Scientist: The target is a LysR family transcriptional regulator from Parasutterella sp.

Target sequence: MNLLSLSLLEAIVRTGSYSGAAKEKNFSVAKVSFHINNLQDELNLILFEKVGRQMRLTKDGEKVLEEARKILEATEKISSMKGGSPRLTGNLGIAVNETLLQYRLVNVINNFRQMAPDVTIKVELGTAYSIKDMVLRSEVDLAGSFNMGSYESPLTALPLCSEELDCLVRRG

Starting minibinder: PIILNQEEVEKYPPNYMFIYFKSDDKDPRKQAFRYLMNKEKAIEFGLIKEGEEFPMELDEEAKELLQ

Predicted starting complex, target first:
């Protein structure tokens, strides 16, 4: 079992397809399939099942992915120990369901980059209905959204603004 | 405290915007980012002045990142 296979498993789920993962990693689809098949053979588990023309993560695949994300996160922590003085490195993922939310984070992002220049901040667009799940599944670290009602533990929330309130603040 | 539980979130109108995160995540990068975001929000709404200490607990690694 190797980190590349775990990284490809994560990428397939995050991009939604084998071809999406292949494109992101600059591999052929055949190479992605080869690594996933070897992982499945080694674990004696079925991680993906074909549903029509799409591949879907199985229940076993969900459990393996949960652990794979912890392993990949741990490797980032090890990589952050580089050099003579400790610095935080790695990726900080932020999903937003609205481009306006991205603009509201600009000042915070800029301040954070000054304090932690070796951390890469990635901002992604998501759907209003999926971005909370993206945090729960550790696909991103933070998600910005309108109030969509209930959400699941251990998810928690920080109030940001209303769209109407922001307009009033800018005029005043 | 600005961080809300689900019951408190449900009292806000549907057009209110939130940042969602996992409360059990102890990553100092995420703590530092959430601290800065809370501080910027508190300044924006006039709850504190720029330069005032923002009362949010941070792990030691997150404090070092902010220095």
């Amino acid at each position: 079992m190797n980190l590349l296979s775990l990284s490809l498993l994560e990428a397939i789920v995050r991009t939604g397809s084998y071809s999406g993962a292949a494109k992101e990693k600059n591999f052929s689809v055949a190479k992605v399939s080869f690594h996933i098949n070897n992982l499945q053979d080694e674990l004696n588990l079925i991680l993906f099942e074909k549903v029509g023309r799409q591949m879907r993560l199985t229940k076993d695949g969900e459990k393996v992915l949960e652990e794979a994300r912890k392993i990949l996160e741990a490797t980032e922590k090890i990589s952050s120990m580089k050099g003579g003085s400790p610095r935080l490195t790695g990726n900080l993922g932020i999903a937003v369901n609205e481009t306006l939310l991205q603009y509201r984070l600009v000042n915070v992002i800029n301040n954070f980059r000054q304090m932690a220049p070796d951390v890469t901040i990635k901002v992604e667009l998501g759907t209003a209905y999926s971005i909370k799940d993206m945090v729960l599944r550790s696909e991103v670290d933070l998600a910005g959204s309108f109030n969509m009602g209930s959400y699941e533990s251990p998810l928690t929330a920080l109030p940001l603004c209303s769209e109407e309130l922001d307009c009033l603040v800018r005029r005043g | 405290p600005i961080i809300l539980n689900q019951e408190e979130v449900e009292k806000y109108p549907p057009n209110y915007m939130f940042i969602y995160f996992k409360s059990d995540d102890k990553d100092p990068r995420k703590q530092a980012f959430r601290y800065l975001m809370n501080k910027e929000k508190a300044i924006e709404f006039g709850l504190i002045k720029e330069g005032e200490e923002f009362p949010m607990e941070l792990d030691e690694e997150a404090k070092e990142l902010l220095q």

Colleague: Nothing here is measured; all structures and effects on binding are a model's predictions.

Scientist: The first trial mutates the binder's phenylalanine 33 to isoleucine, in helix 2. Its contacts are unknown, since the starting design has no reliable placement. Is this likely to strengthen binding?

Colleague: No, it probably weakens it. The variant's placement is also uncertain, so contacts offer no explanation.

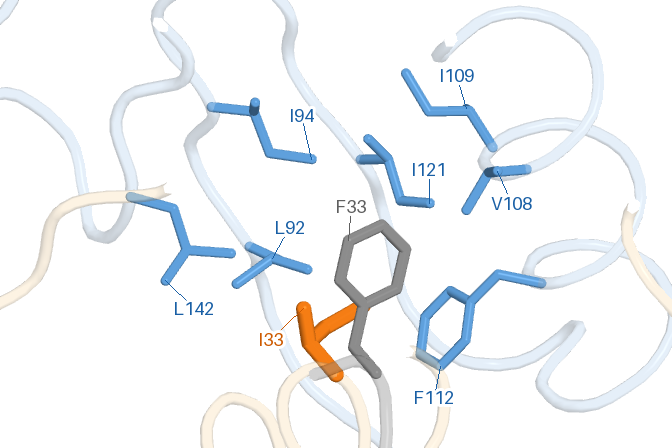
Phenylalanine 33 to isoleucine near target Leu92, Ile94 and Phe112, with the old side chain gray, the new one orange and the target's residues blue. In every panel, a dashed line is a polar contact in that particular model; the discussion ignores those that don't recur across predictions.

Scientist: Take loop tyrosine 12 to valine with glutamate 40 to aspartate in helix 2, neither with known contacts. Is that a predicted improvement?

Colleague: No, a predicted regression. There is still no trustworthy pose to interpret, and the starting design remains the parent.

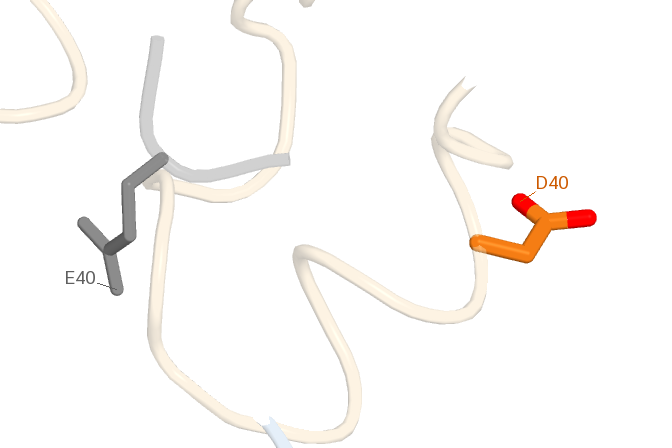
Glutamate 40 to aspartate, with the old binder laid onto the new pose and no target residue close enough to draw.

Scientist: Next come tyrosine 16 to tryptophan and lysine 22 to arginine in the strand, plus asparagine 38 to leucine in helix 2, all without established partners. True or false: they would boost predicted affinity.

Colleague: True, it rises greatly, and this becomes the parent. Trp16 lies along target residues Pro159 to Ser162. Arg22 meets the target's Val135, Leu136 and Pro154, hydrogen bonding to the Leu136 backbone. Leu38 rests against target Leu142 and Leu158, a greasy surface that plausibly suits it better than asparagine. No mutation can take sole credit.

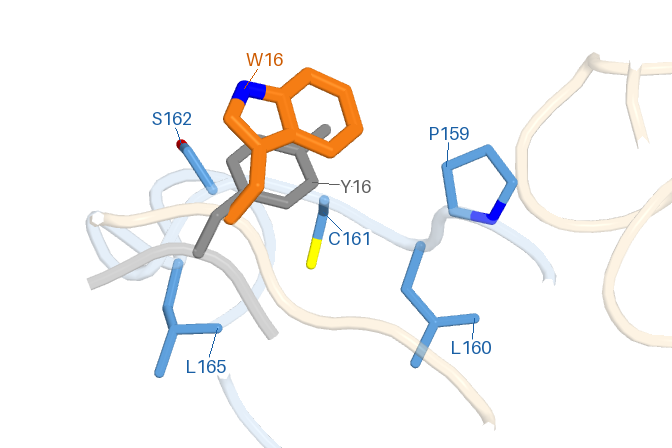
Tyrosine 16 to tryptophan beside target Pro159, Leu160, Cys161 and Ser162.

Scientist: Glu44, in helix 2, only grazes target Arg104 and Val108. Say we change glutamate 44 to asparagine. Gain, loss or no real change?

Colleague: A predicted loss. Asn44 brushes target Arg170 and Arg171, and the binder's strand loses some contacts with target Thr156 to Leu158. A negative charge may be useful among these arginines.

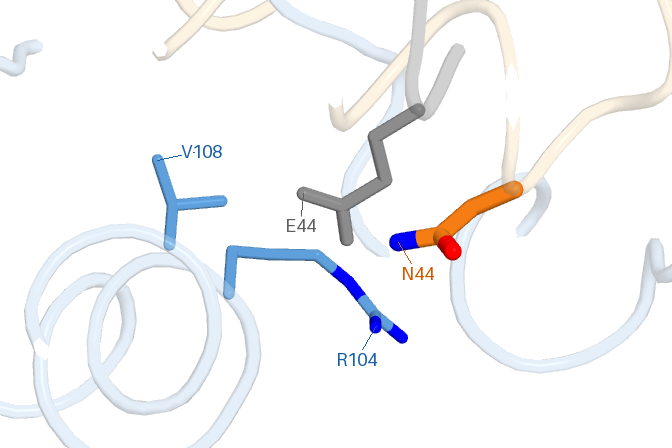
Glutamate 44 to asparagine near target Arg104 and Val108.

Scientist: In the strand, Phe18 pairs its backbone with target Ser145 and contacts Asn147, Ala157, Leu158 and Pro159. Is phenylalanine 18 to asparagine likely to strengthen binding?

Colleague: No, it probably weakens it greatly. The backbone bond survives, but the side-chain packing disappears, as do contacts from the binder's Ile2, Leu4 and Tyr12. A small polar group apparently cannot replace the ring against this largely nonpolar patch.

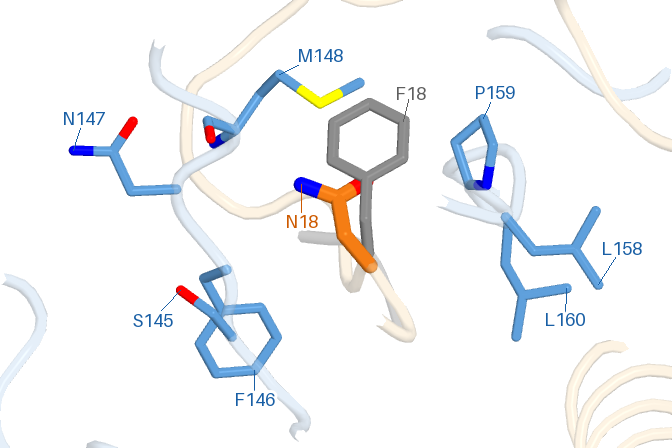
Phenylalanine 18 to asparagine near target Ser145, Asn147, Leu158 and Pro159.

Scientist: Now glutamine 6 to proline in helix 1, together with phenylalanine 33 to isoleucine. Gln6 skims target Ser150 and Glu152; Phe33 contacts target Leu88, Asn91, Leu92 and Val119. Is this variant an improvement?

Colleague: Yes, a predicted improvement, and the new parent. Pro6 sits against target Tyr151 and Glu152, and Ile33 against Leu88, Gly90, Leu92 and Val119. Either may contribute. Isoleucine fared worse in the starting design, so any benefit from it presumably depends on the surrounding sequence and pose.

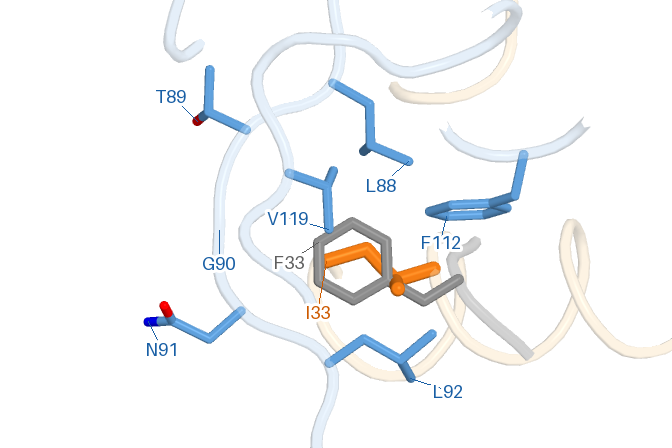
Phenylalanine 33 to isoleucine among target Leu88, Gly90, Leu92 and Val119.

Scientist: The binder's Tyr12 covers target Pro159, and its backbone hydrogen bonds to Asn147. True or false: tyrosine 12 to threonine would raise affinity.

Colleague: False; predicted affinity falls sharply. Thr12 holds no lasting contact, and the binder's Met17 loses its backbone pairing with target Cys161. Aromatic rings stack well on proline, and this one may also steady the neighboring strand.

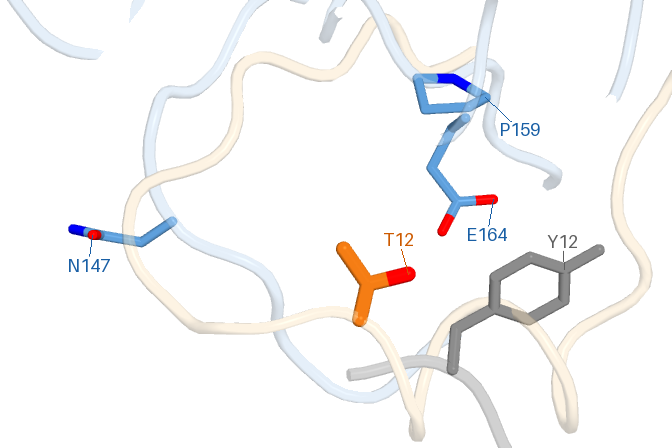
Tyrosine 12 to threonine near target Asn147 and Pro159.

Scientist: Lys41, in helix 2, hydrogen bonds to the target's Arg104 backbone and touches Val108 and Leu160. With lysine 41 to methionine, is it gain, loss or no real change?

Colleague: A predicted gain, so it joins the parent. Met41 nestles against target Leu105 and Val108, while the binder's Met37 picks up target Ile94. Removing a positive charge from nonpolar surroundings, next to an arginine, likely outweighs the lost hydrogen bond.

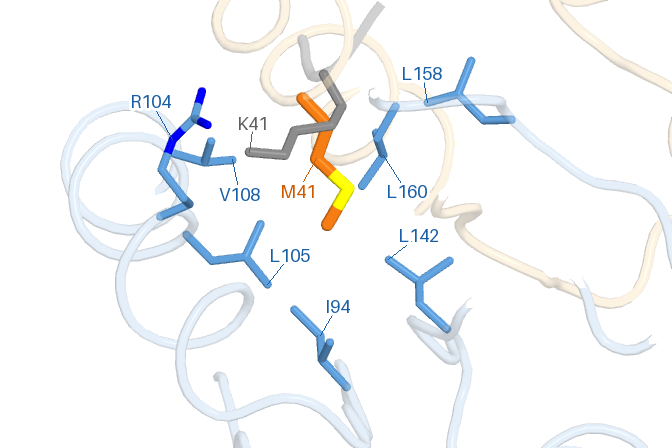
Lysine 41 to methionine near target Arg104, Leu105, Val108 and Leu160.

Scientist: Consider proline 6 to tyrosine, leucine 38 to alanine and alanine 42 to glutamate. Pro6 contacts target Tyr151 and Glu152, Leu38 contacts target Leu142 and Leu158, and Ala42, also in helix 2, grazes Leu158. Are they likely to strengthen binding?

Colleague: No, they probably weaken it. Tyr6 keeps only target Tyr151, Ala38 hardly reaches the two leucines, and Glu42 brings a charge near target Leu158 to Leu160. Lost packing or the misplaced charge could be responsible; this trial cannot separate the three mutations.

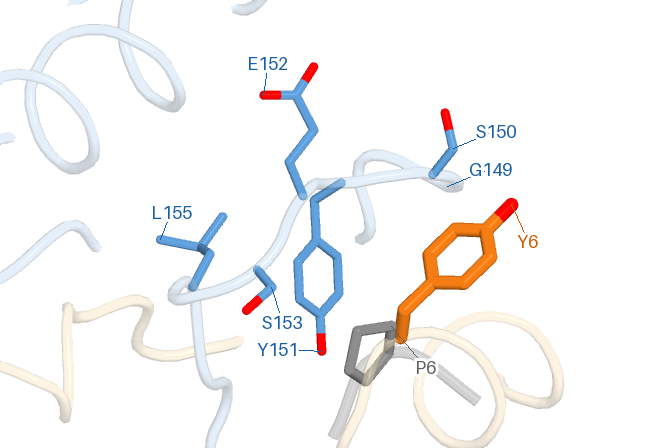
Proline 6 to tyrosine near target Tyr151 and Glu152.

Scientist: What about proline 6 to leucine, at that same site, with leucine 36 to glutamate? Leu36, in helix 2, leans on target Phe112 and Met115. Is that an improvement?

Colleague: No; predicted binding is neither better nor worse, so the parent stays. Leu6 contacts target Tyr151 and Leu155. Glu36 keeps both partners, perhaps packing with its carbon stem while its charge stays exposed.

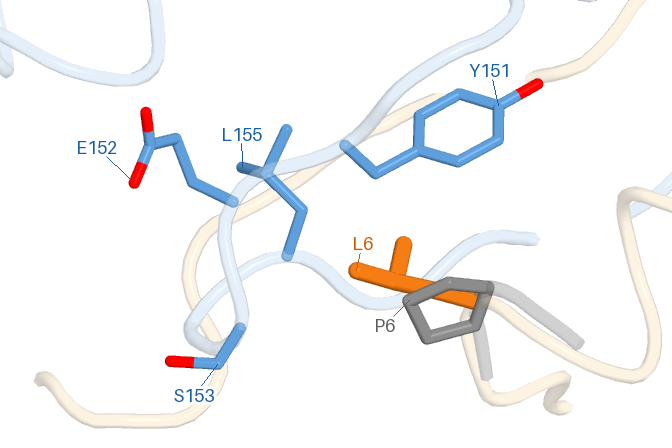
Proline 6 to leucine near target Tyr151 and Leu155.

Scientist: Arg34, in helix 2, rests on target Leu142. True or false: arginine 34 to alanine would boost affinity.

Colleague: False; predicted affinity stays level. Ala34 makes no persistent contact, so the arginine's probably matters little. Other binder residues also cover that leucine.

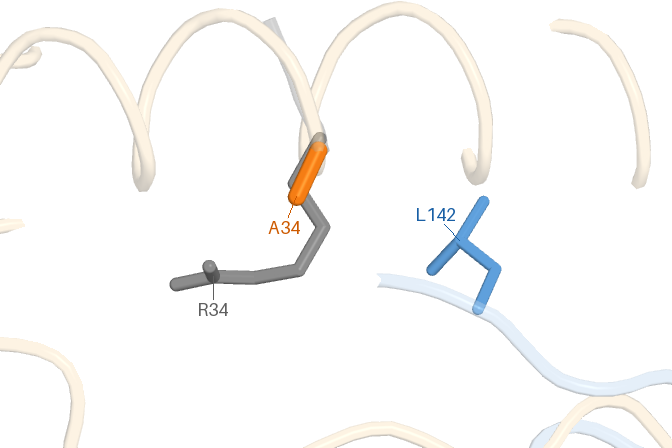
Arginine 34 to alanine beside target Leu142.

Scientist: Arg22 touches target Val135, Leu136 and Pro154, with a hydrogen bond to the Leu136 backbone. Say we change arginine 22 to isoleucine. Gain, loss or neither?

Colleague: No real change is predicted. Ile22 keeps all three partners without the hydrogen bond, suggesting that nonpolar contact suffices here.

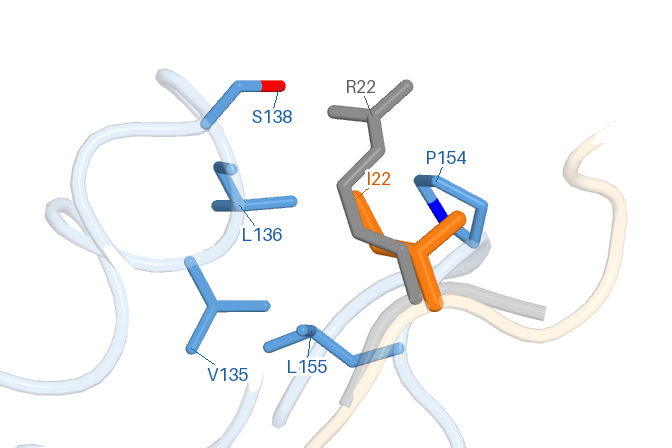
Arginine 22 to isoleucine near target Val135, Leu136 and Pro154.

Scientist: The parent still has Pro6 against target Tyr151 and Glu152. Is proline 6 to glutamine likely to strengthen binding?

Colleague: No, it is probably neutral. Gln6 contacts target Ser150 and Tyr151, hydrogen bonding to the latter's backbone. Since this restores the original residue at no evident cost, Ile33 looks the likelier source of their earlier joint gain.

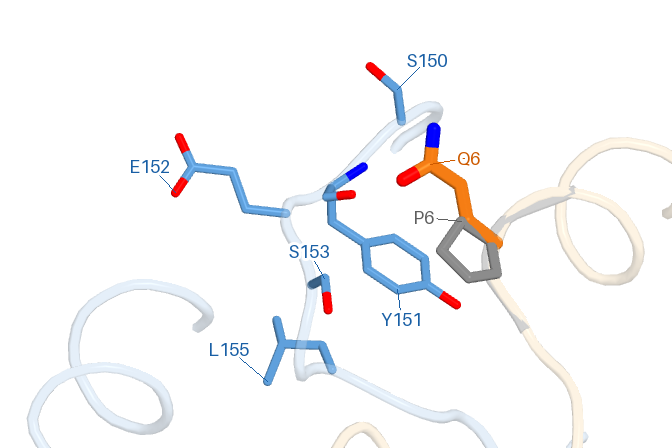
Proline 6 to glutamine near target Ser150, Tyr151 and Glu152.

Scientist: Next, glutamate 44 to aspartate with phenylalanine 54 to isoleucine. Glu44 now lies against target Val108, and Phe54, in a loop, against target Leu158. Is this variant an improvement?

Colleague: No; it is predicted to bind about as well. Asp44 forms salt bridges with target Arg104 and Arg170, while Ile54 has no stable contact. The effects may cancel, or both be small. Unlike asparagine, aspartate preserves the negative charge.

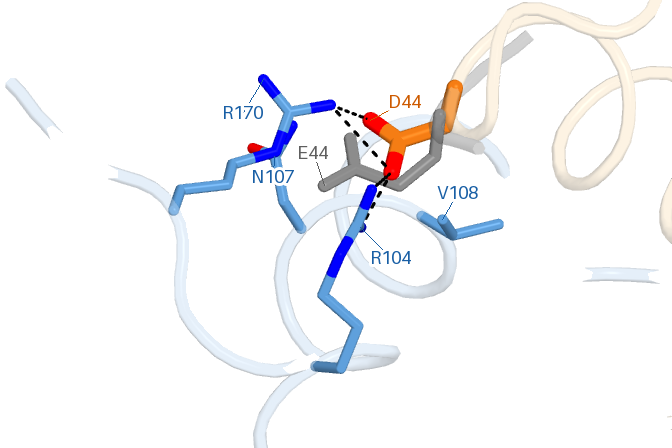
Glutamate 44 to aspartate near target Arg104, Val108 and Arg170.

Scientist: The binder's Met41 contacts target Leu105 and Val108. True or false: methionine 41 to leucine would raise affinity.

Colleague: False; computed affinity holds steady. Leu41 retains only Val108, while the binder's Phe45 gains target Leu101. Being uncharged and hydrophobic seems to matter more than exact shape.

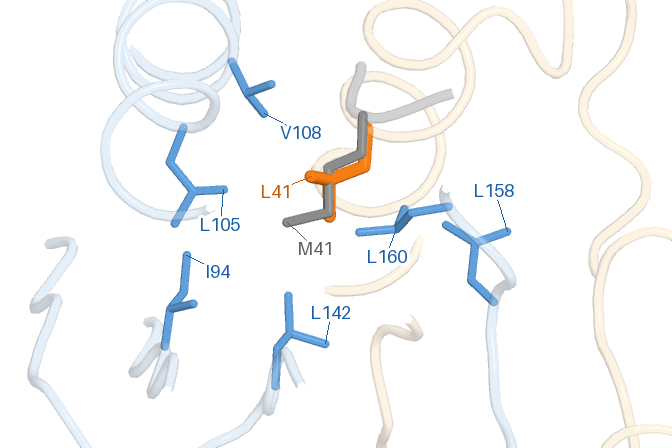
Methionine 41 to leucine near target Leu105 and Val108.

Scientist: Take phenylalanine 21 to methionine in the strand, with arginine 29 to threonine and alanine 32 to valine in helix 2. Phe21 contacts target Leu142, Thr156 and Ala157, pairing backbones with Thr156. Arg29 forms a salt bridge with target Glu76 and hydrogen bonds to Thr89, and Ala32 touches target Leu88. Gain, loss or no real change?

Colleague: No real change in the prediction. Met21 keeps the backbone pairing and Ala157, Val32 keeps Leu88, and Thr29 only skims Leu88 and Thr89. The salt bridge looks dispensable, though compensation is possible.

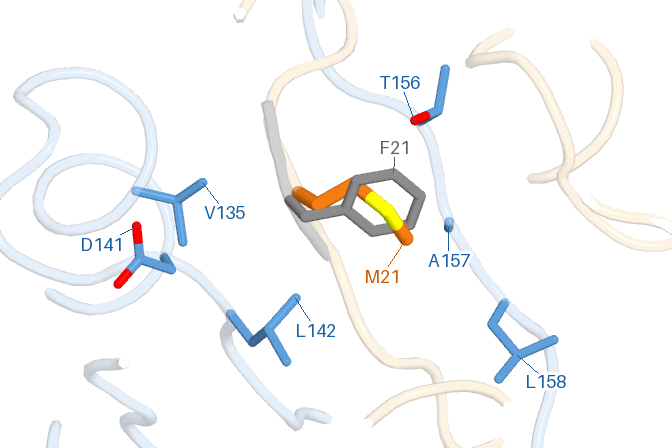
Phenylalanine 21 to methionine near target Leu142, Thr156 and Ala157.

Scientist: Trp16 lies along target Pro159 to Ser162 and pairs backbones with Asn147. Is tryptophan 16 to tyrosine likely to strengthen binding?

Colleague: No, probably neutral. Tyr16 keeps all those contacts, so either ring seems adequate. With position 22 also tolerant, Leu38 is the leading candidate for the early large gain, although it is never tested alone.

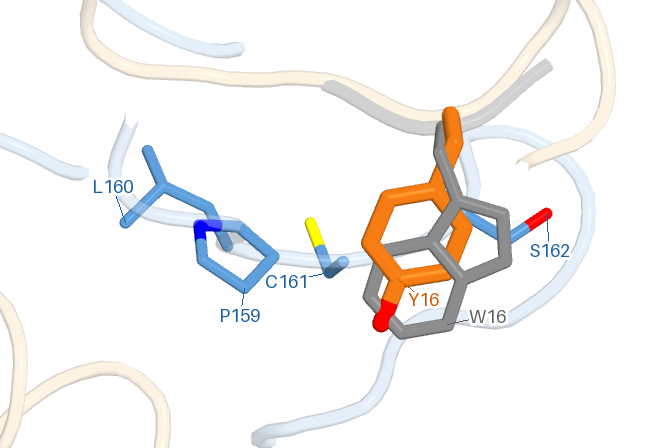
Tryptophan 16 to tyrosine beside target Pro159, Leu160, Cys161 and Ser162.

Scientist: Phe45, in helix 2, contacts target Arg104, Leu160 and Cys161. Is phenylalanine 45 to leucine an improvement?

Colleague: No, a predicted regression. Leu45 holds only Leu160. The smaller side chain probably cannot span the site as the ring does.

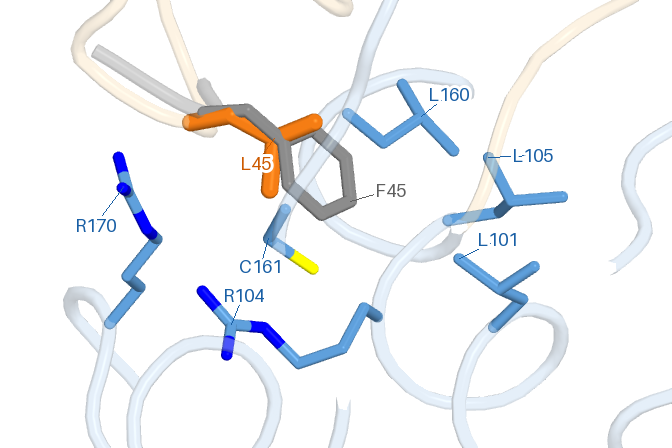
Phenylalanine 45 to leucine near target Arg104, Leu160 and Cys161.

Scientist: Which design is best overall?

Colleague: The parent carrying Pro6, Trp16, Arg22, Ile33, Leu38 and Met41. It has a confidently modelled interface and is predicted to bind far better than the starting design.

Final sequence: PIILNPEEVEKYPPNWMFIYFRSDDKDPRKQAIRYLMLKEMAIEFGLIKEGEEFPMELDEEAKELLQ

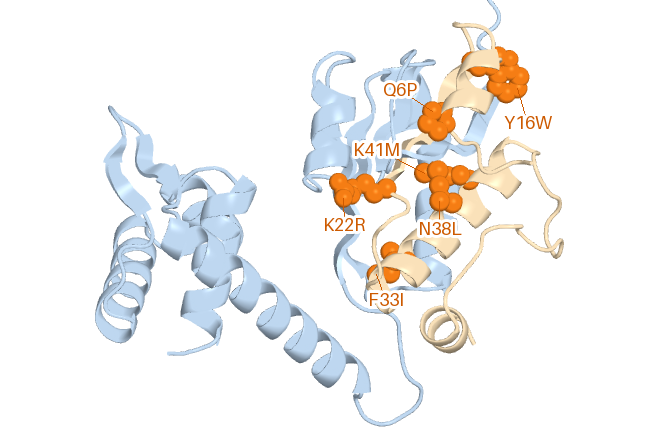
The final complex, with the target pale blue, the binder pale orange and side chains that differ from the start as orange spheres.

Scientist: What does this target want from a binder?

Colleague: The predictions favor a binder strand, residues 16 to 22, that pairs backbones with the target's Ala143 to Asn147 on one side and Thr156 to Cys161 on the other. They favor aromatic rings at binder positions 12 and 18 against target Pro159, with tryptophan or tyrosine at 16.

Along helix 2, they favor hydrophobic side chains: isoleucine at 33 near target Leu88 and Leu92, probably leucine at 38 against Leu142 and Leu158, methionine or leucine at 41 against Val108, and phenylalanine at 45 across Arg104, Leu160 and Cys161. An acidic residue at 44 appears to suit the target's nearby arginines.

Binder positions 6, 22 and 34 look tolerant. The predictions argue against small polar replacements at 12 and 18, lysine at 41, asparagine at 44 and shrinking the ring at 45.